User: The target is a bacterial AMMECR1 domain-containing protein: MDILHPPERAFTIEELDPKNYGIIVISETGKQGLLLPDLEGVDTVEQQIMICQRKAGMSNSEKFYLKKFKVDRYPEE

The starting nanobody, numbered sequentially along its chain, is: QVQLVESGGGLVQAGGSLRLSCAASGRSISTYSMGWFRQAPGKEREFVAAISASEDSTYYADSVKGRFTISRDNAKNTVYLQMNSLKPEDTAVYYCAALPPSGLMSRRANKYAYWGQGTQVTVSS

Reply: All structures and mutation effects here come from computational prediction, not measurement.

User: What does p.Asp56Ala/p.Ser106Glu do to the nanobody?

Reply: It is predicted to weaken binding sharply, leaving no reliable pose. Alanine cannot keep CDR2 Asp56's salt bridge to target Arg9. In CDR3, Ser106 touches target Ile13 and hydrogen-bonds to Glu14, which may repel an incoming glutamate.

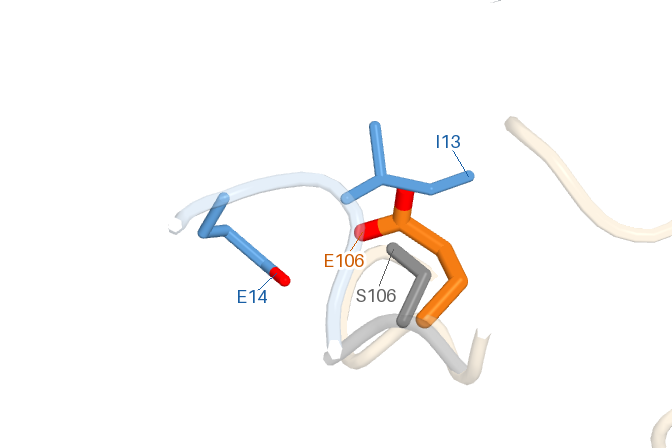
Binder p.Ser106Glu beside target Ile13 and Glu14, with the old side chain gray, the new orange and target residues blue. These views use one predicted model apiece and draw its polar contacts as dashes; a bond that most other predictions lack is treated as absent in the text.

User: And p.Gly103Ser/p.Leu104Asp, both in CDR3?

Reply: The modelled interface deteriorates severely, with no dependable placement. Leu104 nestles among target Phe11, Thr12, Ile13 and Leu66, a largely hydrophobic patch where burying a charge is probably costly. Gly103 only grazes target Phe64 and Leu66, but serine there may contribute too.

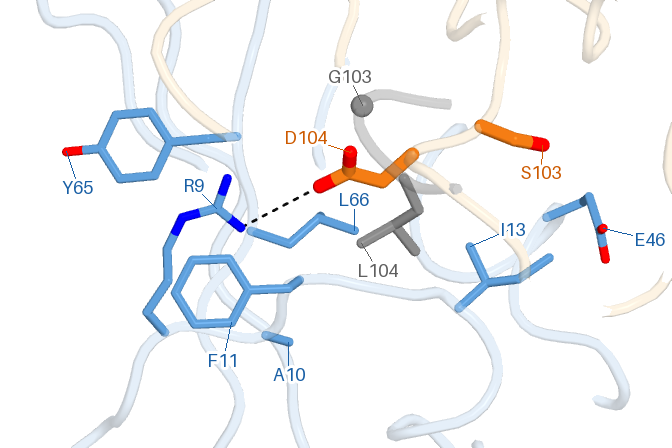
Binder p.Gly103Ser/p.Leu104Asp near target Phe11, Ile13 and Leu66.

User: What about p.Ala53Phe/p.Ser106Tyr?

Reply: Predicted affinity decreases steeply, and the pose is again uncertain. Ala53 in CDR2 sits near target Lys63, and Ser106 against target Ile13 and Glu14. Either site may lack room for a ring.

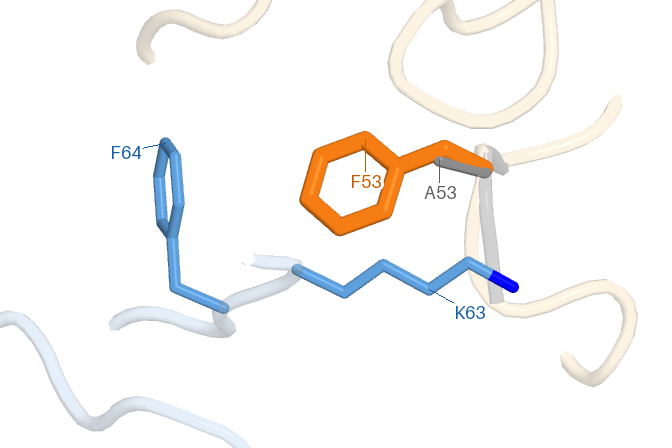
Binder p.Ala53Phe, overlaid on the earlier pose, near target Lys63 and Phe64.

User: How does p.Ser30Arg/p.Lys111Arg fare?

Reply: Predicted binding is essentially unchanged, so the starting sequence stays. In CDR1, Arg30 gains a salt bridge to target Glu28 and a hydrogen bond to Ser61's backbone, perhaps offset by approaching the positive Lys63. In CDR3, Arg111 preserves lysine's contacts with target Ile13 and Glu46.

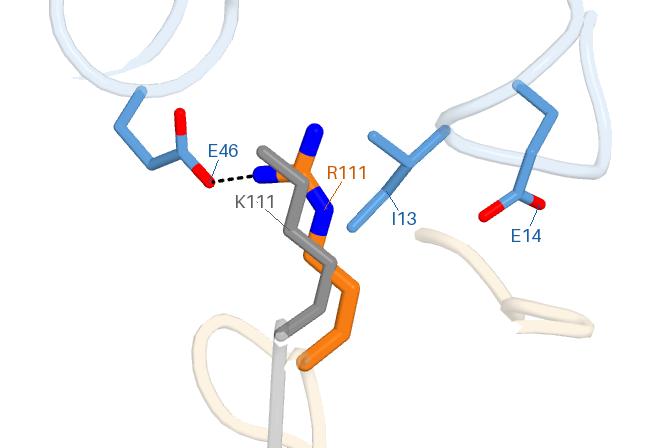
Binder p.Lys111Arg with target Ile13, Glu14 and Glu46.

User: What happens with p.Leu104Ile?

Reply: The modelled interface improves, making this the best design so far. Isoleucine touches the same target residues as leucine. Binder Ser102 now meets target Lys63 and hydrogen-bonds to Phe64's backbone, although binder Asp56 loses its salt bridge. The different branching may seat CDR3 better.

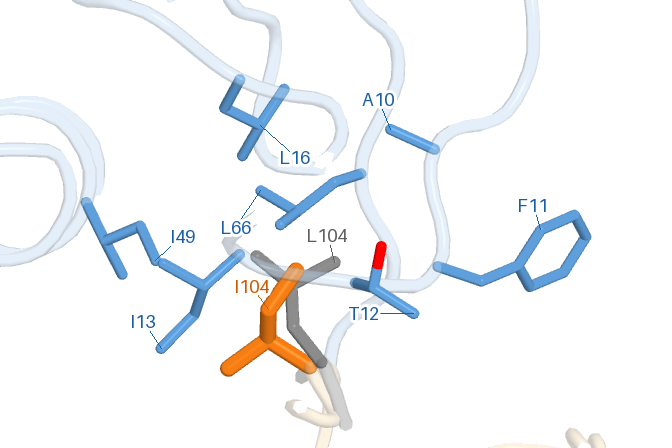
Binder p.Leu104Ile among target Phe11, Thr12, Ile13 and Leu66.

User: On that design, what does p.Thr31Ile/p.Ser54Thr do?

Reply: Predicted affinity holds steady, and neither mutation is kept. Like threonine, Ile31 in CDR1 only brushes target Ser61. Thr54 in CDR2 retains serine's hydrogen bond to the backbone of target Phe64 and adds packing there, without evident benefit.

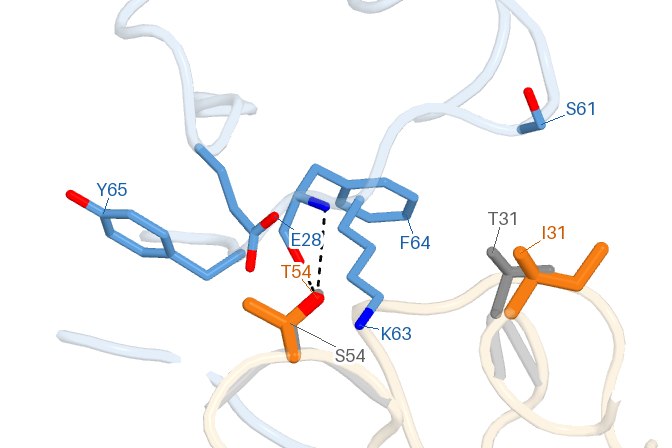
Binder p.Thr31Ile/p.Ser54Thr near target Ser61, Lys63 and Phe64.

User: And p.Glu55Thr/p.Arg107Lys?

Reply: This step is predicted to weaken binding. Threonine gives up CDR2 Glu55's salt bridge to target Arg9, a plausible cause, while Lys107 in CDR3 keeps arginine's packing and backbone hydrogen bond with target Glu14. Binder Ser102 also loses its contacts, and Ile104 trades target Phe11 for Ile49.

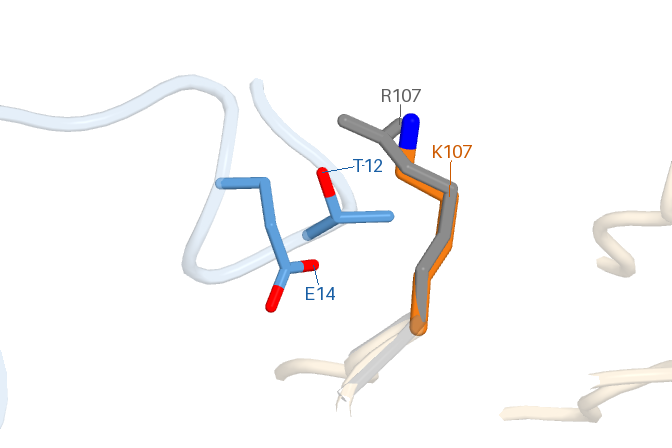
Binder p.Arg107Lys beside target Thr12 and Glu14.

User: What comes of p.Thr31Leu/p.Pro101Tyr?

Reply: Predicted affinity increases, and both mutations carry forward. Leu31 rests against target Ser61 and Lys63, which threonine scarcely reached. In CDR3, Pro101 contacts target Phe64, whereas tyrosine extends to Glu46 and Ile49 too. Binder Gly103 gains a backbone hydrogen bond with target Phe64, and Ile104 reaches target Leu16. The larger side chains probably fill unused space, though their shares cannot be separated.

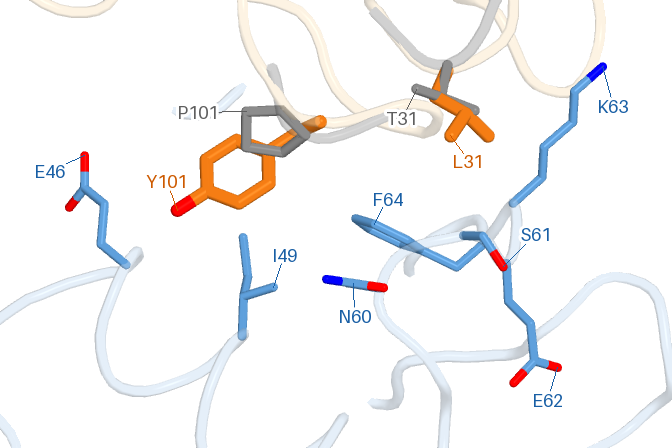
Binder p.Thr31Leu/p.Pro101Tyr with target Glu46, Ile49, Ser61, Lys63 and Phe64.

User: What if p.Ile104Leu restores the leucine?

Reply: The modelled interface is about as good, so isoleucine stays. Both fill the same target patch, now including Leu16. Binder Leu99 and Tyr101 pick up target Ile13, while binder Tyr59 leaves target Thr12. Isoleucine's earlier advantage apparently depends on the surrounding sequence.

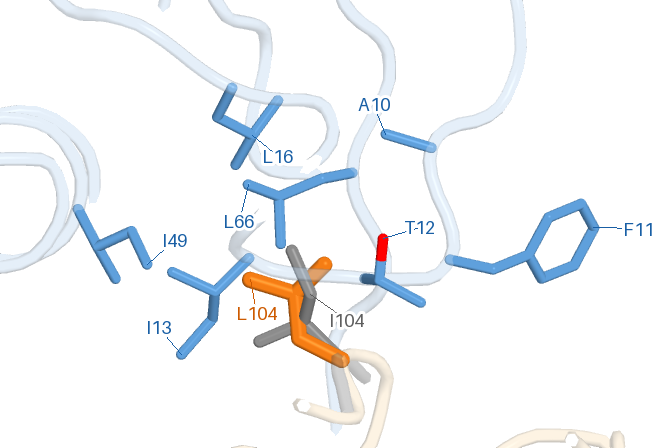
Binder p.Ile104Leu among target Phe11, Ile13, Leu16 and Leu66.

User: What about p.Ser30Asp/p.Ser54Val?

Reply: The pair is predicted to strengthen binding and joins the best design so far. Val54 exchanges serine's hydrogen bond for packing against target Tyr65, whose ring suits a nonpolar neighbor. Binder Ala53's backbone now hydrogen-bonds to target Lys63, and Tyr101 reaches target Ile13. Asp30, like serine, hardly touches target Lys63, so the contacts point toward valine without isolating it.

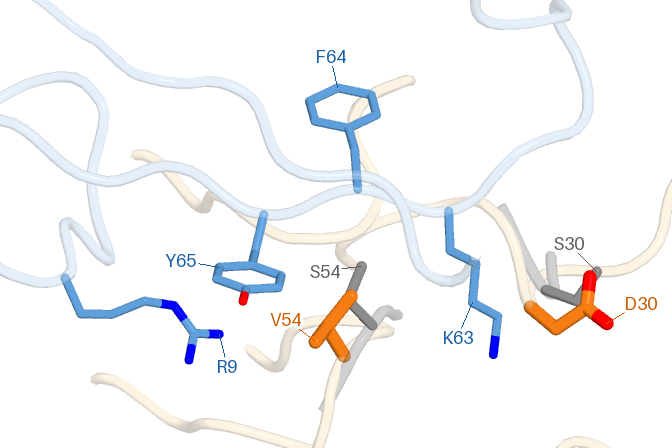
Binder p.Ser30Asp/p.Ser54Val near target Lys63, Phe64 and Tyr65.

User: And p.Glu55Asp alone?

Reply: Predicted affinity decreases. The salt bridge to target Arg9 survives, and binder Asp30 even gains one with target Lys63, so the contacts do not explain the loss. Glutamate's extra length may allow better geometry.

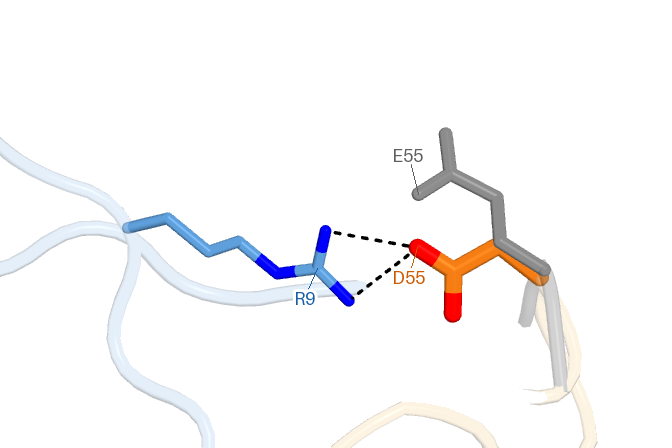
Binder p.Glu55Asp beside target Arg9.

User: How does p.Ala53Arg/p.Ser106Lys turn out?

Reply: The modelled interface deteriorates drastically, and no trustworthy pose emerges. Arginine brings positive charge near target Lys63, which Ala53's backbone engages. Lysine might seem to complement target Glu14, yet acidic, aromatic and basic replacements for Ser106 all accompany large predicted losses. Crowding could explain that, although each comes with another mutation.

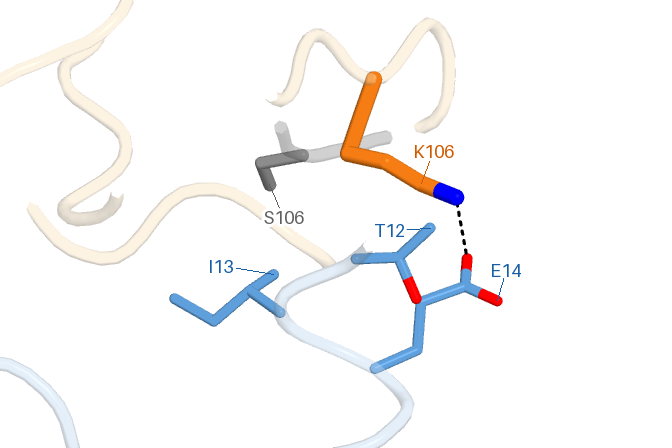
Binder p.Ser106Lys near target Thr12, Ile13 and Glu14.

User: What does p.Tyr59Phe change?

Reply: Predicted binding stays level, and tyrosine is retained. Either ring at this CDR2 position lies against target Thr12, suggesting that the hydroxyl adds little.

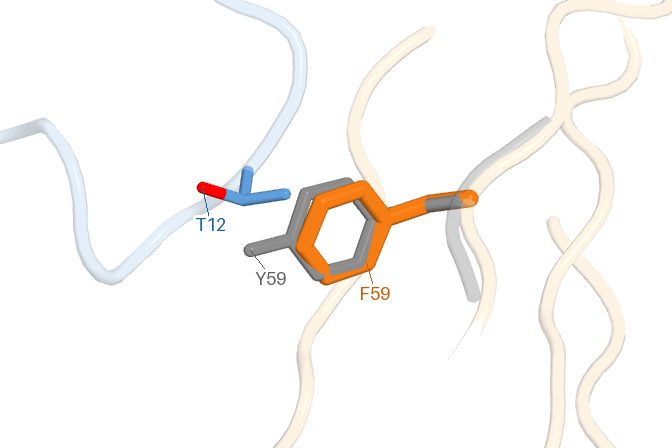
Binder p.Tyr59Phe beside target Thr12.

User: And p.Ser57Leu/p.Gly103Asp?

Reply: Predicted affinity falls a long way. Leu57 in CDR2 touches target Phe11, as serine does. Asp103 gains a salt bridge to target Arg9 and packing on Tyr65, but loses glycine's backbone hydrogen bond with Phe64. Binder Ala53, Val54 and Met105 also lose contacts, suggesting that a side chain at 103 disturbs the fit of both loops.

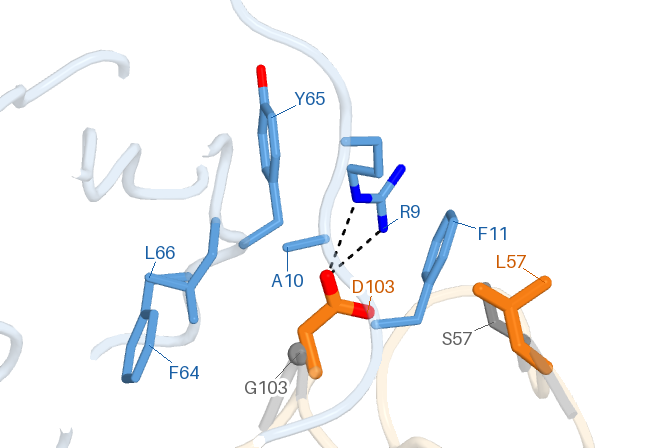
Binder p.Ser57Leu/p.Gly103Asp near target Arg9, Phe11, Phe64 and Tyr65.

User: What about p.Leu31Met/p.Tyr101Val?

Reply: These mutations are predicted to weaken binding. Met31 extends beyond leucine's contact with target Ser61 to Glu62 and Lys63. Val101, however, keeps only target Phe64, giving up Ile13 and Ile49. Losing tyrosine's reach across that hydrophobic surface is the likelier cause.

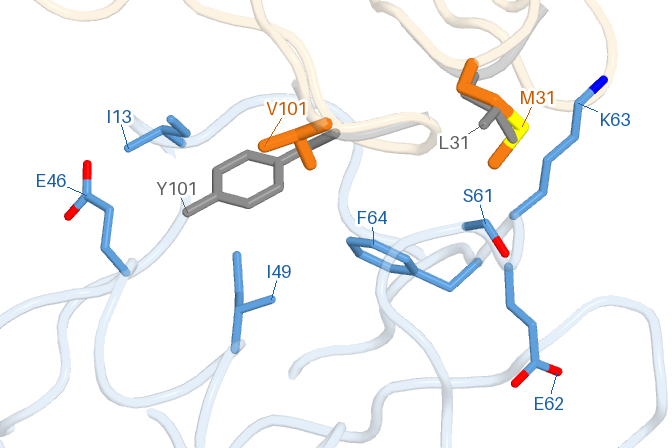
Binder p.Leu31Met/p.Tyr101Val with target Ile13, Ile49, Ser61 and Phe64.

User: And p.Val54Ser/p.Arg107Ser?

Reply: The modelled interface deteriorates. Ser54 recovers its hydrogen bond to the backbone of target Phe64 but abandons Tyr65, while binder Ala53 and Tyr101 lose target Lys63 and Ile13, respectively. Ser107 keeps the backbone hydrogen bond to target Glu14 without arginine's packing. This fits a preference for valine at 54, though either mutation could be responsible.

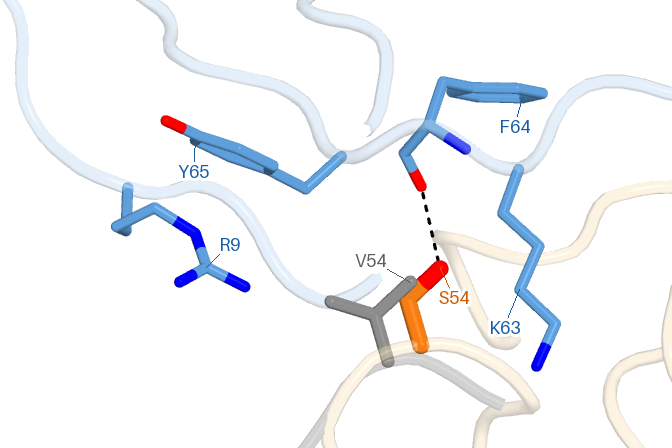
Binder p.Val54Ser near target Lys63, Phe64 and Tyr65.

User: Which design is best overall?

Reply: The one carrying p.Ser30Asp/p.Thr31Leu/p.Ser54Val/p.Pro101Tyr/p.Leu104Ile. Its interface is confidently modelled, and its predicted binding is far stronger than the starting nanobody's.

Its sequence is: QVQLVESGGGLVQAGGSLRLSCAASGRSIDLYSMGWFRQAPGKEREFVAAISAVEDSTYYADSVKGRFTISRDNAKNTVYLQMNSLKPEDTAVYYCAALPYSGIMSRRANKYAYWGQGTQVTVSS

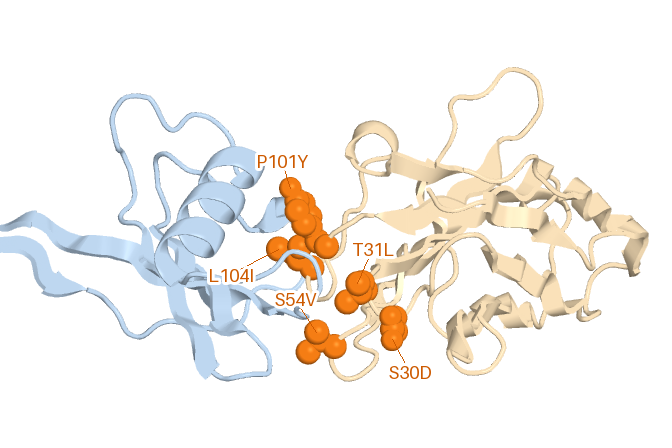
The final complex, with the target pale blue, the binder pale orange and side chains differing from the start as orange spheres.

User: What does this target want from a binder?

Reply: The predictions favor an interface centered on CDR3. Isoleucine or leucine at 104 fills the patch around target Phe11, Ile13, Leu16 and Leu66, while a large ring like Tyr101 spans target Ile13, Ile49 and Phe64. Binder Ser102 and Gly103 hydrogen-bond to the backbone of target Phe64, and Met105 to those of target Phe11 and Ile13. Binder Ser106, Arg107 and Arg108 engage target Glu14, and Lys or Arg at 111 pairs with target Glu46.

Around that core, the predictions favor binder Val54 against target Tyr65, Glu55 opposite target Arg9, an aromatic residue at 59 beside target Thr12, and probably Leu31 against target Ser61.

They disfavor shortening Glu55 and, judging from paired mutations, placing charge at 104, replacing Gly103, or enlarging Ala53 or Ser106. An added salt bridge is no guarantee of better predicted binding, and the gains here mostly accompany nonpolar packing and backbone hydrogen bonds.